Editing a nanobody against an archaeal phosphoesterase

The target is a phosphoesterase, or possibly one domain of it, from unclassified Candidatus Altiarchaeales: MTKIGIISDTHIPTAAEEIPEPVLDEFSNVDEILHAGDFVSIEVLNILRDIAPTTGVKGNMDLFEVKMPAYRELKIGDLKIGLIHNAGSYRENPVKNPLNLAKSKGVDVLVYGHTHARFMKKIDDILLLNPGSPTSADSMGFMTAEICGKEIKVNIFEI

The binder starts as this nanobody of 126 residues: EVQLVESGGGLVQAGDSLRLSCTASGRILGGSGVAWFRQAPGKEREFVSVIFWRSGRTDYADSVRGRFSISADSAKNTVYLQMNSLKPEDTAVYYCAVGRITGLSSIYELRGYSHWGQGTQVTVSS

A model of the two together, with the target as the first chain:
Amino acid sequence: MTKIGIISDTHIPTAAEEIPEPVLDEFSNVDEILHAGDFVSIEVLNILRDIAPTTGVKGNMDLFEVKMPAYRELKIGDLKIGLIHNAGSYRENPVKNPLNLAKSKGVDVLVYGHTHARFMKKIDDILLLNPGSPTSADSMGFMTAEICGKEIKVNIFEI
Amino acid sequence: EVQLVESGGGLVQAGDSLRLSCTASGRILGGSGVAWFRQAPGKEREFVSVIFWRSGRTDYADSVRGRFSISADSAKNTVYLQMNSLKPEDTAVYYCAVGRITGLSSIYELRGYSHWGQGTQVTVSS
């Protein structure tokens, strides 16, 4: 079993000075951390990597010195996980563009951010996960997940 | 709970070296920093050095950078502070501390650390 931390849109130092304590509490025992972009400072990545191995992607507010690709894929257990910041327009239909992107990439799980709105939905055996923002949202939050083979259990945390 | 015990303090002359040890009883969580602070007579407790328990990354106060070296032995649950080229101004009680990583500013401040040792005296004569 692999336990992962899932976080996005931390916006440090612009929206908050530090990573919220509940994030650190829950991430202290995870095996890996996924950050879906908009850190904004490279120091956020450094802090998360002091906690656990951290995979990040570049968000729209990340500066040029944050050298990360726009999209990454990981295999955790038997799941193929895509990681991206902006999964397309969401206002008319929050599912359509993330689902189409997940299908085009052939992933079992798509983790994304950008919207600052926490969202989770499973459709067509694809799991869409947006942890929202722990610092810059009406409902601040983050996620963890436990993966065993092809099974995934997502835990949602509100701050 | 984590308990911290420092050892290795003593009286030395300027230019000498000394190695401090900090042994933890109990588990140090992966998202923790283990730090040394020091307090000279009549002064506030100040940051000296930190090691991040999971990553092994280190940092130092400017006043000790290049002279002091922090390291860890996870098998012994112990952190070391190697102090070289000691100066009279290094005279202080040295405290070991452990705390959760919350952000860069807090790792340099007392408030970032939840568990403290009792301290070990280092005296550097000129």

The site is largely helical and acidic. The target presents Glu18, Glu21, Asp25, Glu43 and Asp50, interspersed with the nonpolar Ile19, Leu24, Ile47 and Ile51. At the start, the binder's CDR2 loop gathers around Asp50, while its CDR3 loop spans Glu18, Asp25 and Glu43. Numbering is sequential along each chain and follows no antibody scheme.

All structures and outcomes here are computed, and none has been checked by experiment. Each design is compared with the baseline, the best one so far, which is initially the starting nanobody.

What happens with glutamate in place of Ser105, in CDR3? Predicted affinity is lower. The serine lies at the edge of the target's Glu17 and Glu18, and with glutamate the binder has no reliable placement. Repulsion between neighbouring negative charges is a likely cause, and the serine stays.

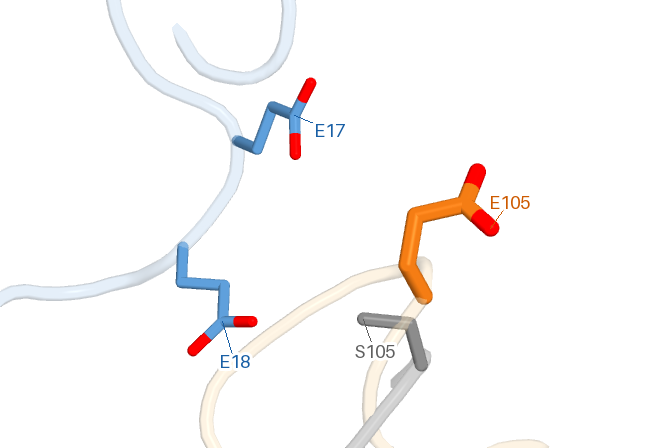
Glutamate in place of Ser105 near Glu17 and Glu18, with the old side chain gray, the new one orange and target residues blue. In every panel, a dashed line is a polar contact in that particular model; the text goes by what most predictions agree on, which may be fewer bonds.

How does alanine in place of Phe52, in CDR2, fare? The modelled interaction gets stronger, and this design becomes the baseline. The ring rests against the target's Asp50, whereas alanine only grazes it. The binder's Ile101 loses touch with Asp50, but its Gly31 gains a backbone hydrogen bond there and its Arg57 reaches the target's Asn46. Removing bulk may let the surrounding loops settle around the aspartate.

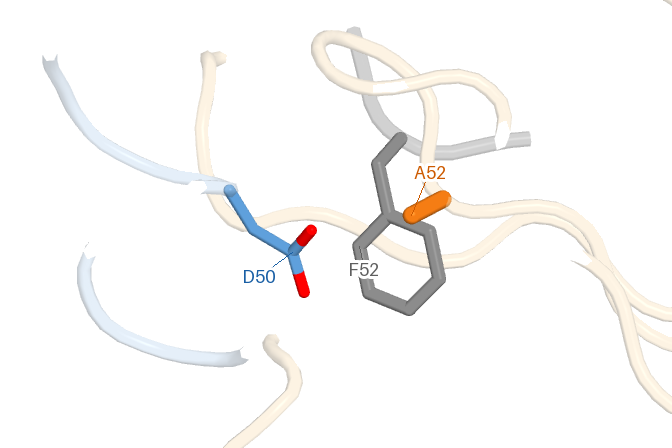
Alanine in place of Phe52, beside the target's Asp50.

Does lysine in place of Arg111, in CDR3, make a difference? Predicted affinity is about the same, so arginine remains. Arg111 forms a salt bridge with the target's Glu18, while lysine keeps the charge but finds no lasting partner. That bridge apparently contributes little, as is common for ion pairs exposed to water.

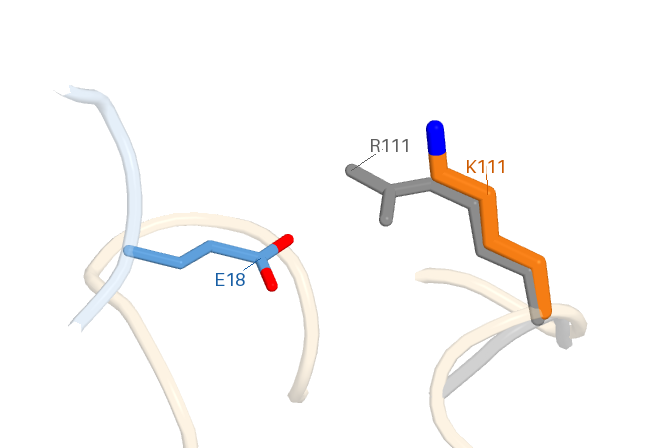
Lysine in place of Arg111, with the target's Glu18.

What about isoleucine in place of Val34, tyrosine in place of Ala52, asparagine in place of Arg54 and glycine in place of Ser106, all together? The set is expected to reduce affinity and is dropped. In the baseline, Val34 is off the interface, Ser106 skims the target's Glu18, and Arg54 lies along the target's Asp50, Ile51 and Ala52. No new pose can be trusted. Returning a ring to binder position 52 and shortening Arg54 are both suspects, but their effects cannot be separated here.

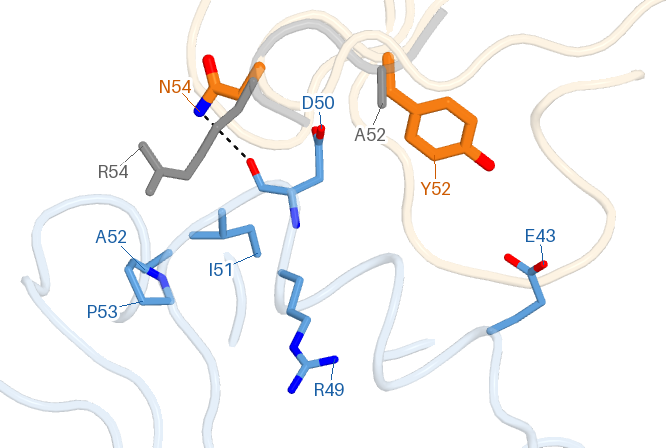
Asparagine in place of Arg54 and tyrosine in place of the binder's Ala52, near the target's Glu43 and Arg49 through Pro53.

Suppose we combine tyrosine in place of Arg54, leucine in place of Ile101, valine in place of Thr102 and glycine in place of Ser106? Predicted affinity is much lower, and none is kept. Ile101 normally leans on the target's Ile47, while Thr102 hydrogen-bonds to Glu18 and the Ile19 backbone and touches Leu24. Valine lacks threonine's hydroxyl, and tyrosine removes a positive charge near the target's Asp50. Either could matter, but the pose is too uncertain to say.

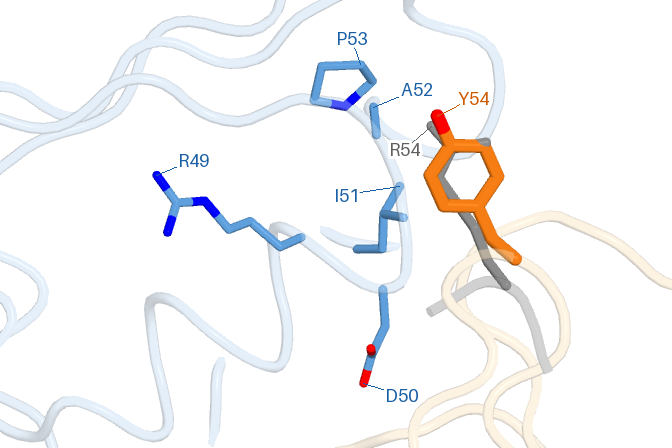
Tyrosine in place of Arg54, with the target's Arg49 through Pro53.

What does lysine in place of the binder's Ala52 do? The modelled interaction gets much weaker, so alanine stays. Alanine sits just within reach of the target's Asp50, which might seem to invite a salt bridge, yet lysine yields no dependable complex. Taken with the phenylalanine result, this suggests that room matters more here than complementary charge.

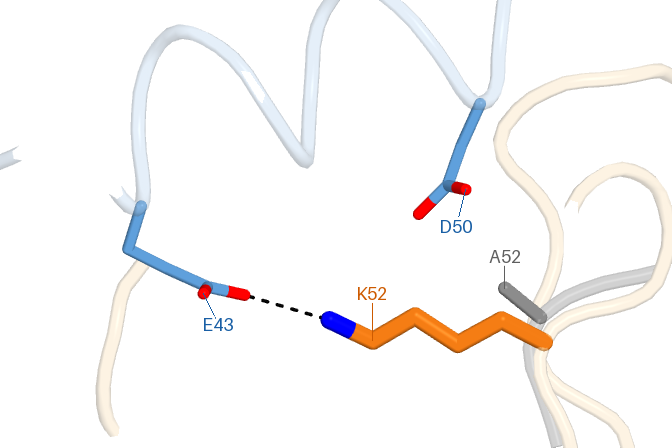
Lysine in place of the binder's Ala52, near the target's Glu43 and Asp50.

And lysine in place of Ser106, in CDR3? Predicted affinity hardly moves, and the baseline stands. Where serine only brushes the target's Glu18, lysine lies against it and forms a salt bridge. The binder's Arg111 meanwhile loses its bridge to that same glutamate, so the edit seems to trade one partner for another.

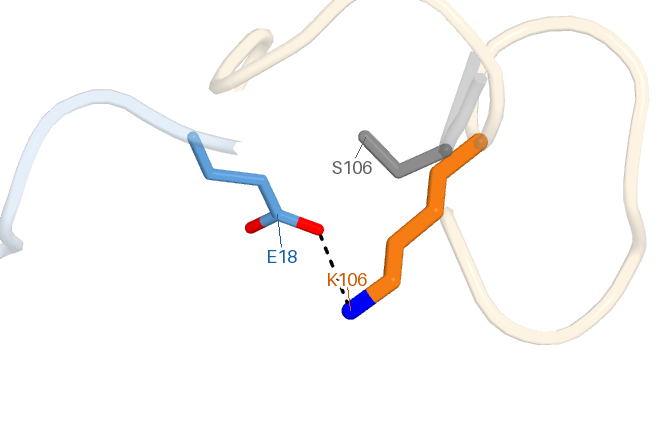
Lysine in place of Ser106, beside the target's Glu18.

What follows from asparagine in place of Gly103, glycine in place of Ser106, arginine in place of Glu109 and serine in place of Gly112? Together these CDR3 edits are expected to enhance affinity, and all enter the baseline. Gly103 has only marginal contact, whereas asparagine fits against the target's Glu18 and Ile19, hydrogen-bonding to the former and to the backbone of the latter. The binder's Ile101 also gains contact with Asp50 and Ile51. The other new residues have no lasting target contact, though Arg109 makes the binder more positive, which may suit an acidic site. Asn103 is a plausible contributor, but the credit belongs to the group.

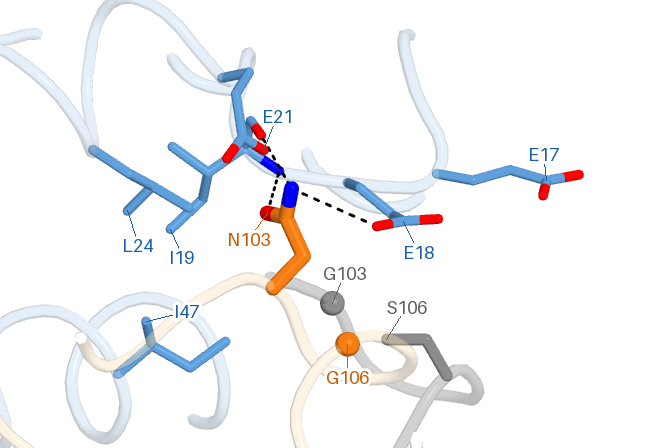
Asparagine in place of Gly103 and glycine in place of Ser106, with target residues including Glu17, Glu18 and Ile19.

Where do we end up with threonine in place of Gly30, valine in place of Gly31, serine in place of Ala52 and serine in place of Asn103? Predicted affinity is far lower, and the baseline is unchanged. The CDR1 glycines pass close to the target's Asp50 and Ile51, where branched side chains may not fit. The binder's Ala52 also meets Asp50, and serine at 103 may be too short to reach the target's Ile19. With no credible pose, these remain guesses.

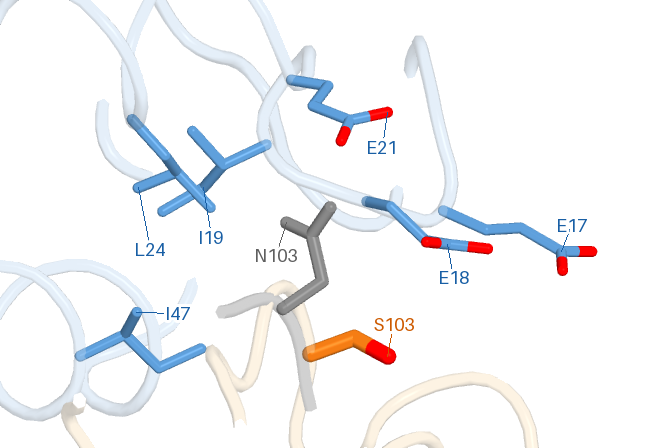
Serine in place of Asn103, with target residues including Glu17, Glu18 and Ile19.

How does the site respond to tyrosine in place of Leu104, in CDR3? The modelled interaction gets weaker, so leucine is retained. Leucine rests on the target's Glu43; tyrosine adds a backbone hydrogen bond there and spreads onto Asn46 and Ile47. However, the binder's Arg57 loses its salt bridge to Glu43, and its Ala52 and Ile101 slip off Asp50. The larger ring seems to win contacts at its neighbours' expense.

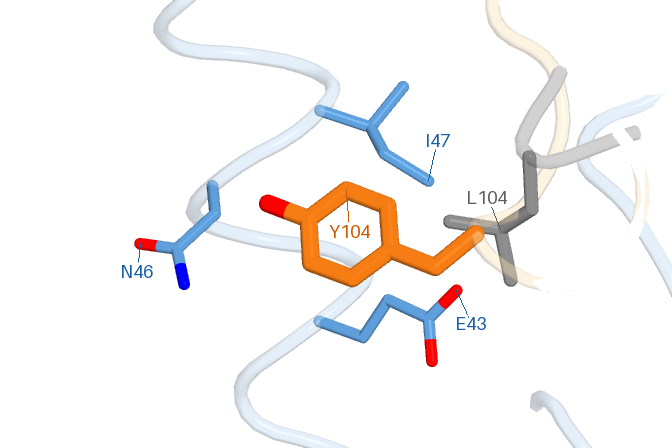
Tyrosine in place of Leu104, with the target's Glu43, Asn46 and Ile47.

What comes of alanine in place of Gly33, in CDR1? Predicted affinity is higher, and alanine joins the baseline. Neither residue makes a lasting contact with the target, so contacts do not explain the gain. Alanine restricts the backbone more than glycine does, and may steady the base of the loop.

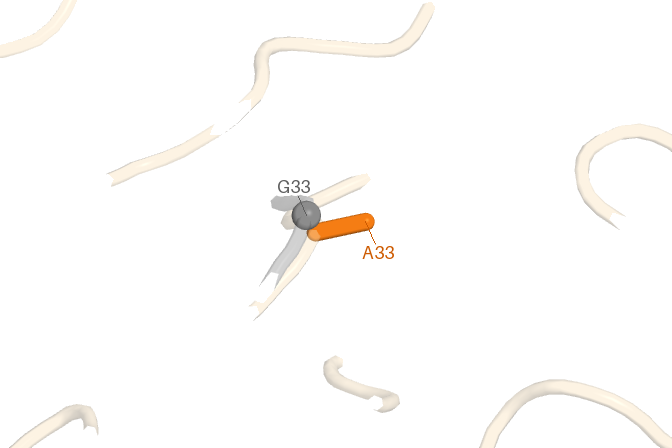
Alanine in place of Gly33, with no target residue close enough to be drawn.

What about asparagine in place of Arg54 on its own? This edit is expected to reduce affinity sharply and is discarded. In this baseline, the arginine hydrogen-bonds to the backbone of the target's Arg49 and stretches across the target's Ala52 and Pro53. With asparagine, the binder's position becomes uncertain. A short, neutral amide probably cannot replace arginine's reach and charge.

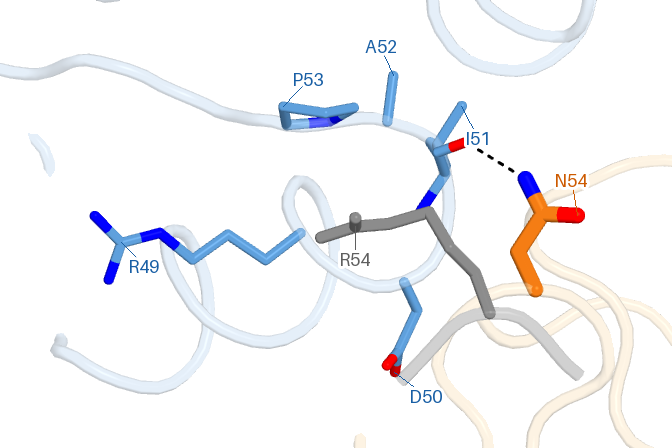
Asparagine in place of Arg54, with the target's Arg49 through Pro53.

What is the effect of glutamate in place of Gly56, in CDR2? The modelled interaction is much weaker, and glycine stays. Neither residue holds on to the target, yet the binder's Arg57 loses its bridge to Glu43, Ile101 leaves Ile51, and Asn103 loses its bond to Ile19. The turn may need glycine's backbone freedom, or the added negative charge may be unwelcome near this acidic surface.

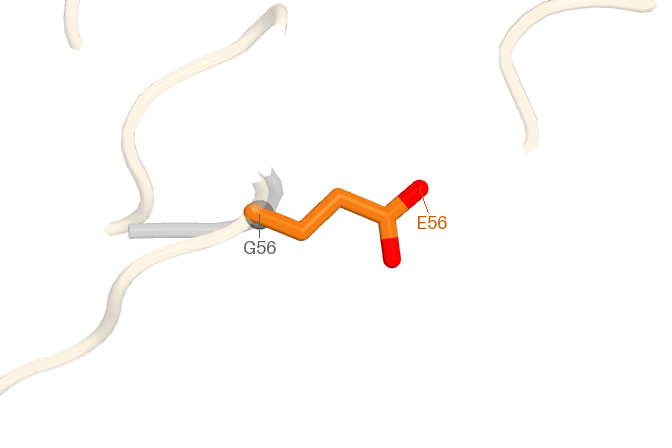
Glutamate in place of Gly56, with no target residue near enough to be drawn.

How about alanine in place of Leu104? Predicted affinity is far lower, so leucine again remains. Alanine still touches the target's Glu43, but the binder's Ala52 leaves Asp50, Ile101 leaves Ile51, and Asn103 no longer bonds to Ile19. Since both a larger and a smaller residue do worse, leucine may be a spacer of suitable size for positioning CDR3.

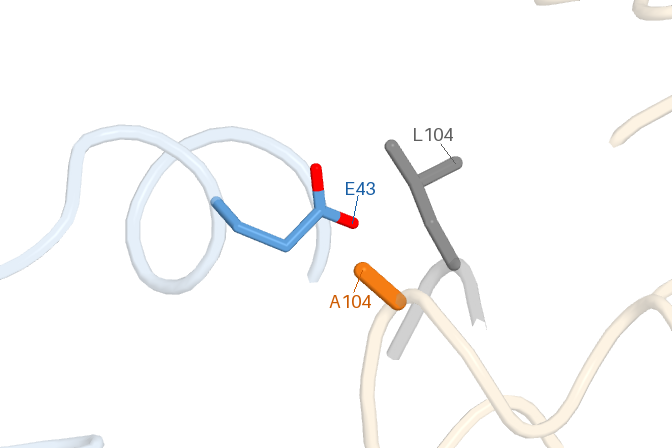
Alanine in place of Leu104 beside the target's Glu43, with the old binder laid onto the new pose.

What if we take asparagine in place of Arg54, lysine in place of Arg57, valine in place of Ile101 and serine in place of Thr102? The combination is expected to reduce affinity greatly and is set aside. Asn54 bonds to the backbone of the target's Asp50 but gives up the target's Ala52 and Pro53. Lys57 keeps neither of arginine's salt bridges, to Glu43 and Asp50. Val101 shifts from Asp50 and Ile51 to Ile47, and Ser102 gains hydrogen bonds to Glu18 and Ile19 while Asn103 loses its bond to Ile19. Asn54 alone is already very costly, so the share of the other edits is unknown.

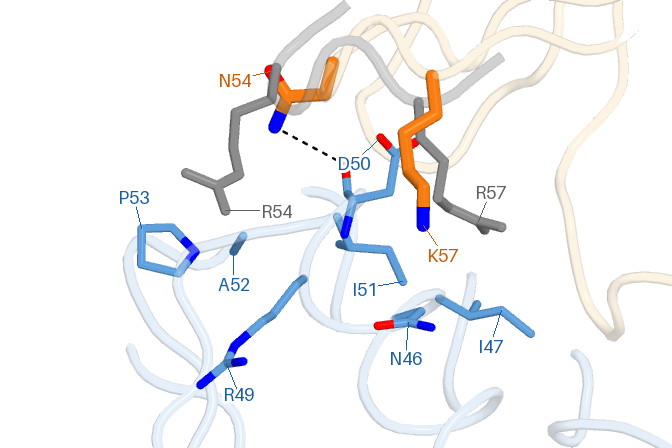
Asparagine in place of Arg54 and lysine in place of Arg57, with target residues including Asn46, Asp50 and Pro53.

What does asparagine in place of Gly30, in CDR1, bring? The modelled interaction gets far weaker, and glycine is kept. Glycine just skirts the target's Asp50 and Ile51, while asparagine presses on Ile51. The binder's Gly31 gains a backbone bond to Asp50, but its Ala52 leaves that residue and its Arg57 loses both Glu43 and Asn46. A side chain here may nudge the whole binder out of position.

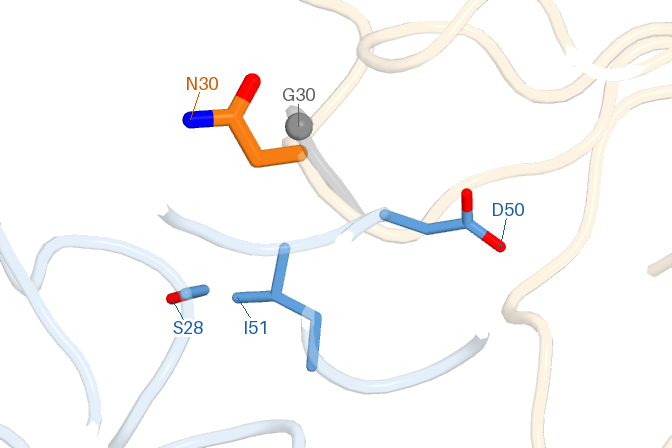
Asparagine in place of Gly30 near the target's Ser28, Asp50 and Ile51, with the old binder laid onto the new pose.

The best design overall carries Ala33, Ala52, Asn103, Gly106, Arg109 and Ser112. Its predicted affinity is much higher than that of the starting nanobody, although its modelled interface is only moderately certain.

Its sequence is: EVQLVESGGGLVQAGDSLRLSCTASGRILGGSAVAWFRQAPGKEREFVSVIAWRSGRTDYADSVRGRFSISADSAKNTVYLQMNSLKPEDTAVYYCAVGRITNLSGIYRLRSYSHWGQGTQVTVSS

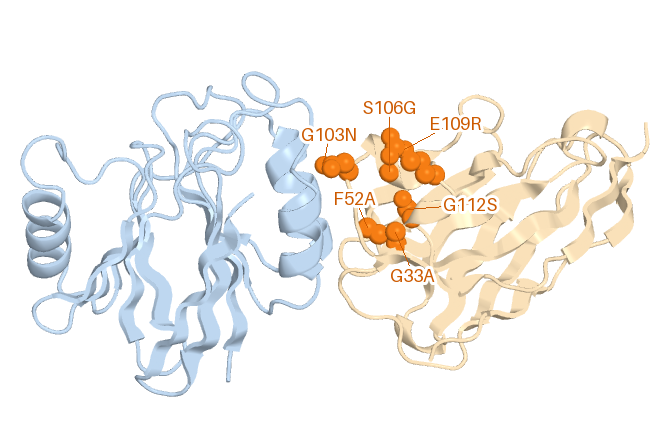
The whole final complex, with the target pale blue, the binder pale orange and the side chains that differ from the start as orange spheres.

So what does this target want? The predictions favor a binder that surrounds the target's Asp50 with a small alanine at 52, a hydrogen-bonding serine at 55, a nonpolar isoleucine at 101 and an arginine at 57 that also bridges to Glu43. They favor a long arginine at 54, reaching the target's Arg49 backbone and Pro53, and a medium-sized leucine at 104 against Glu43. The binder's Arg100 pairs with Asp25, and its neutral, polar Asn103 and Ser105 meet Ile19 and Glu18, though the value of Arg100, Ser55, Arg57, Ile101 and Asn103 is never tested singly.

The predictions also favor alanine at binder position 33 and glycine at 30 and 56. They argue against glutamate at 56 or 105, bulk at 52, and asparagine at 54. Adding or removing a salt bridge to the target's Glu18 changes little, and a new contact that displaces the existing ones around Asp50 and Glu43 tends to lower predicted affinity.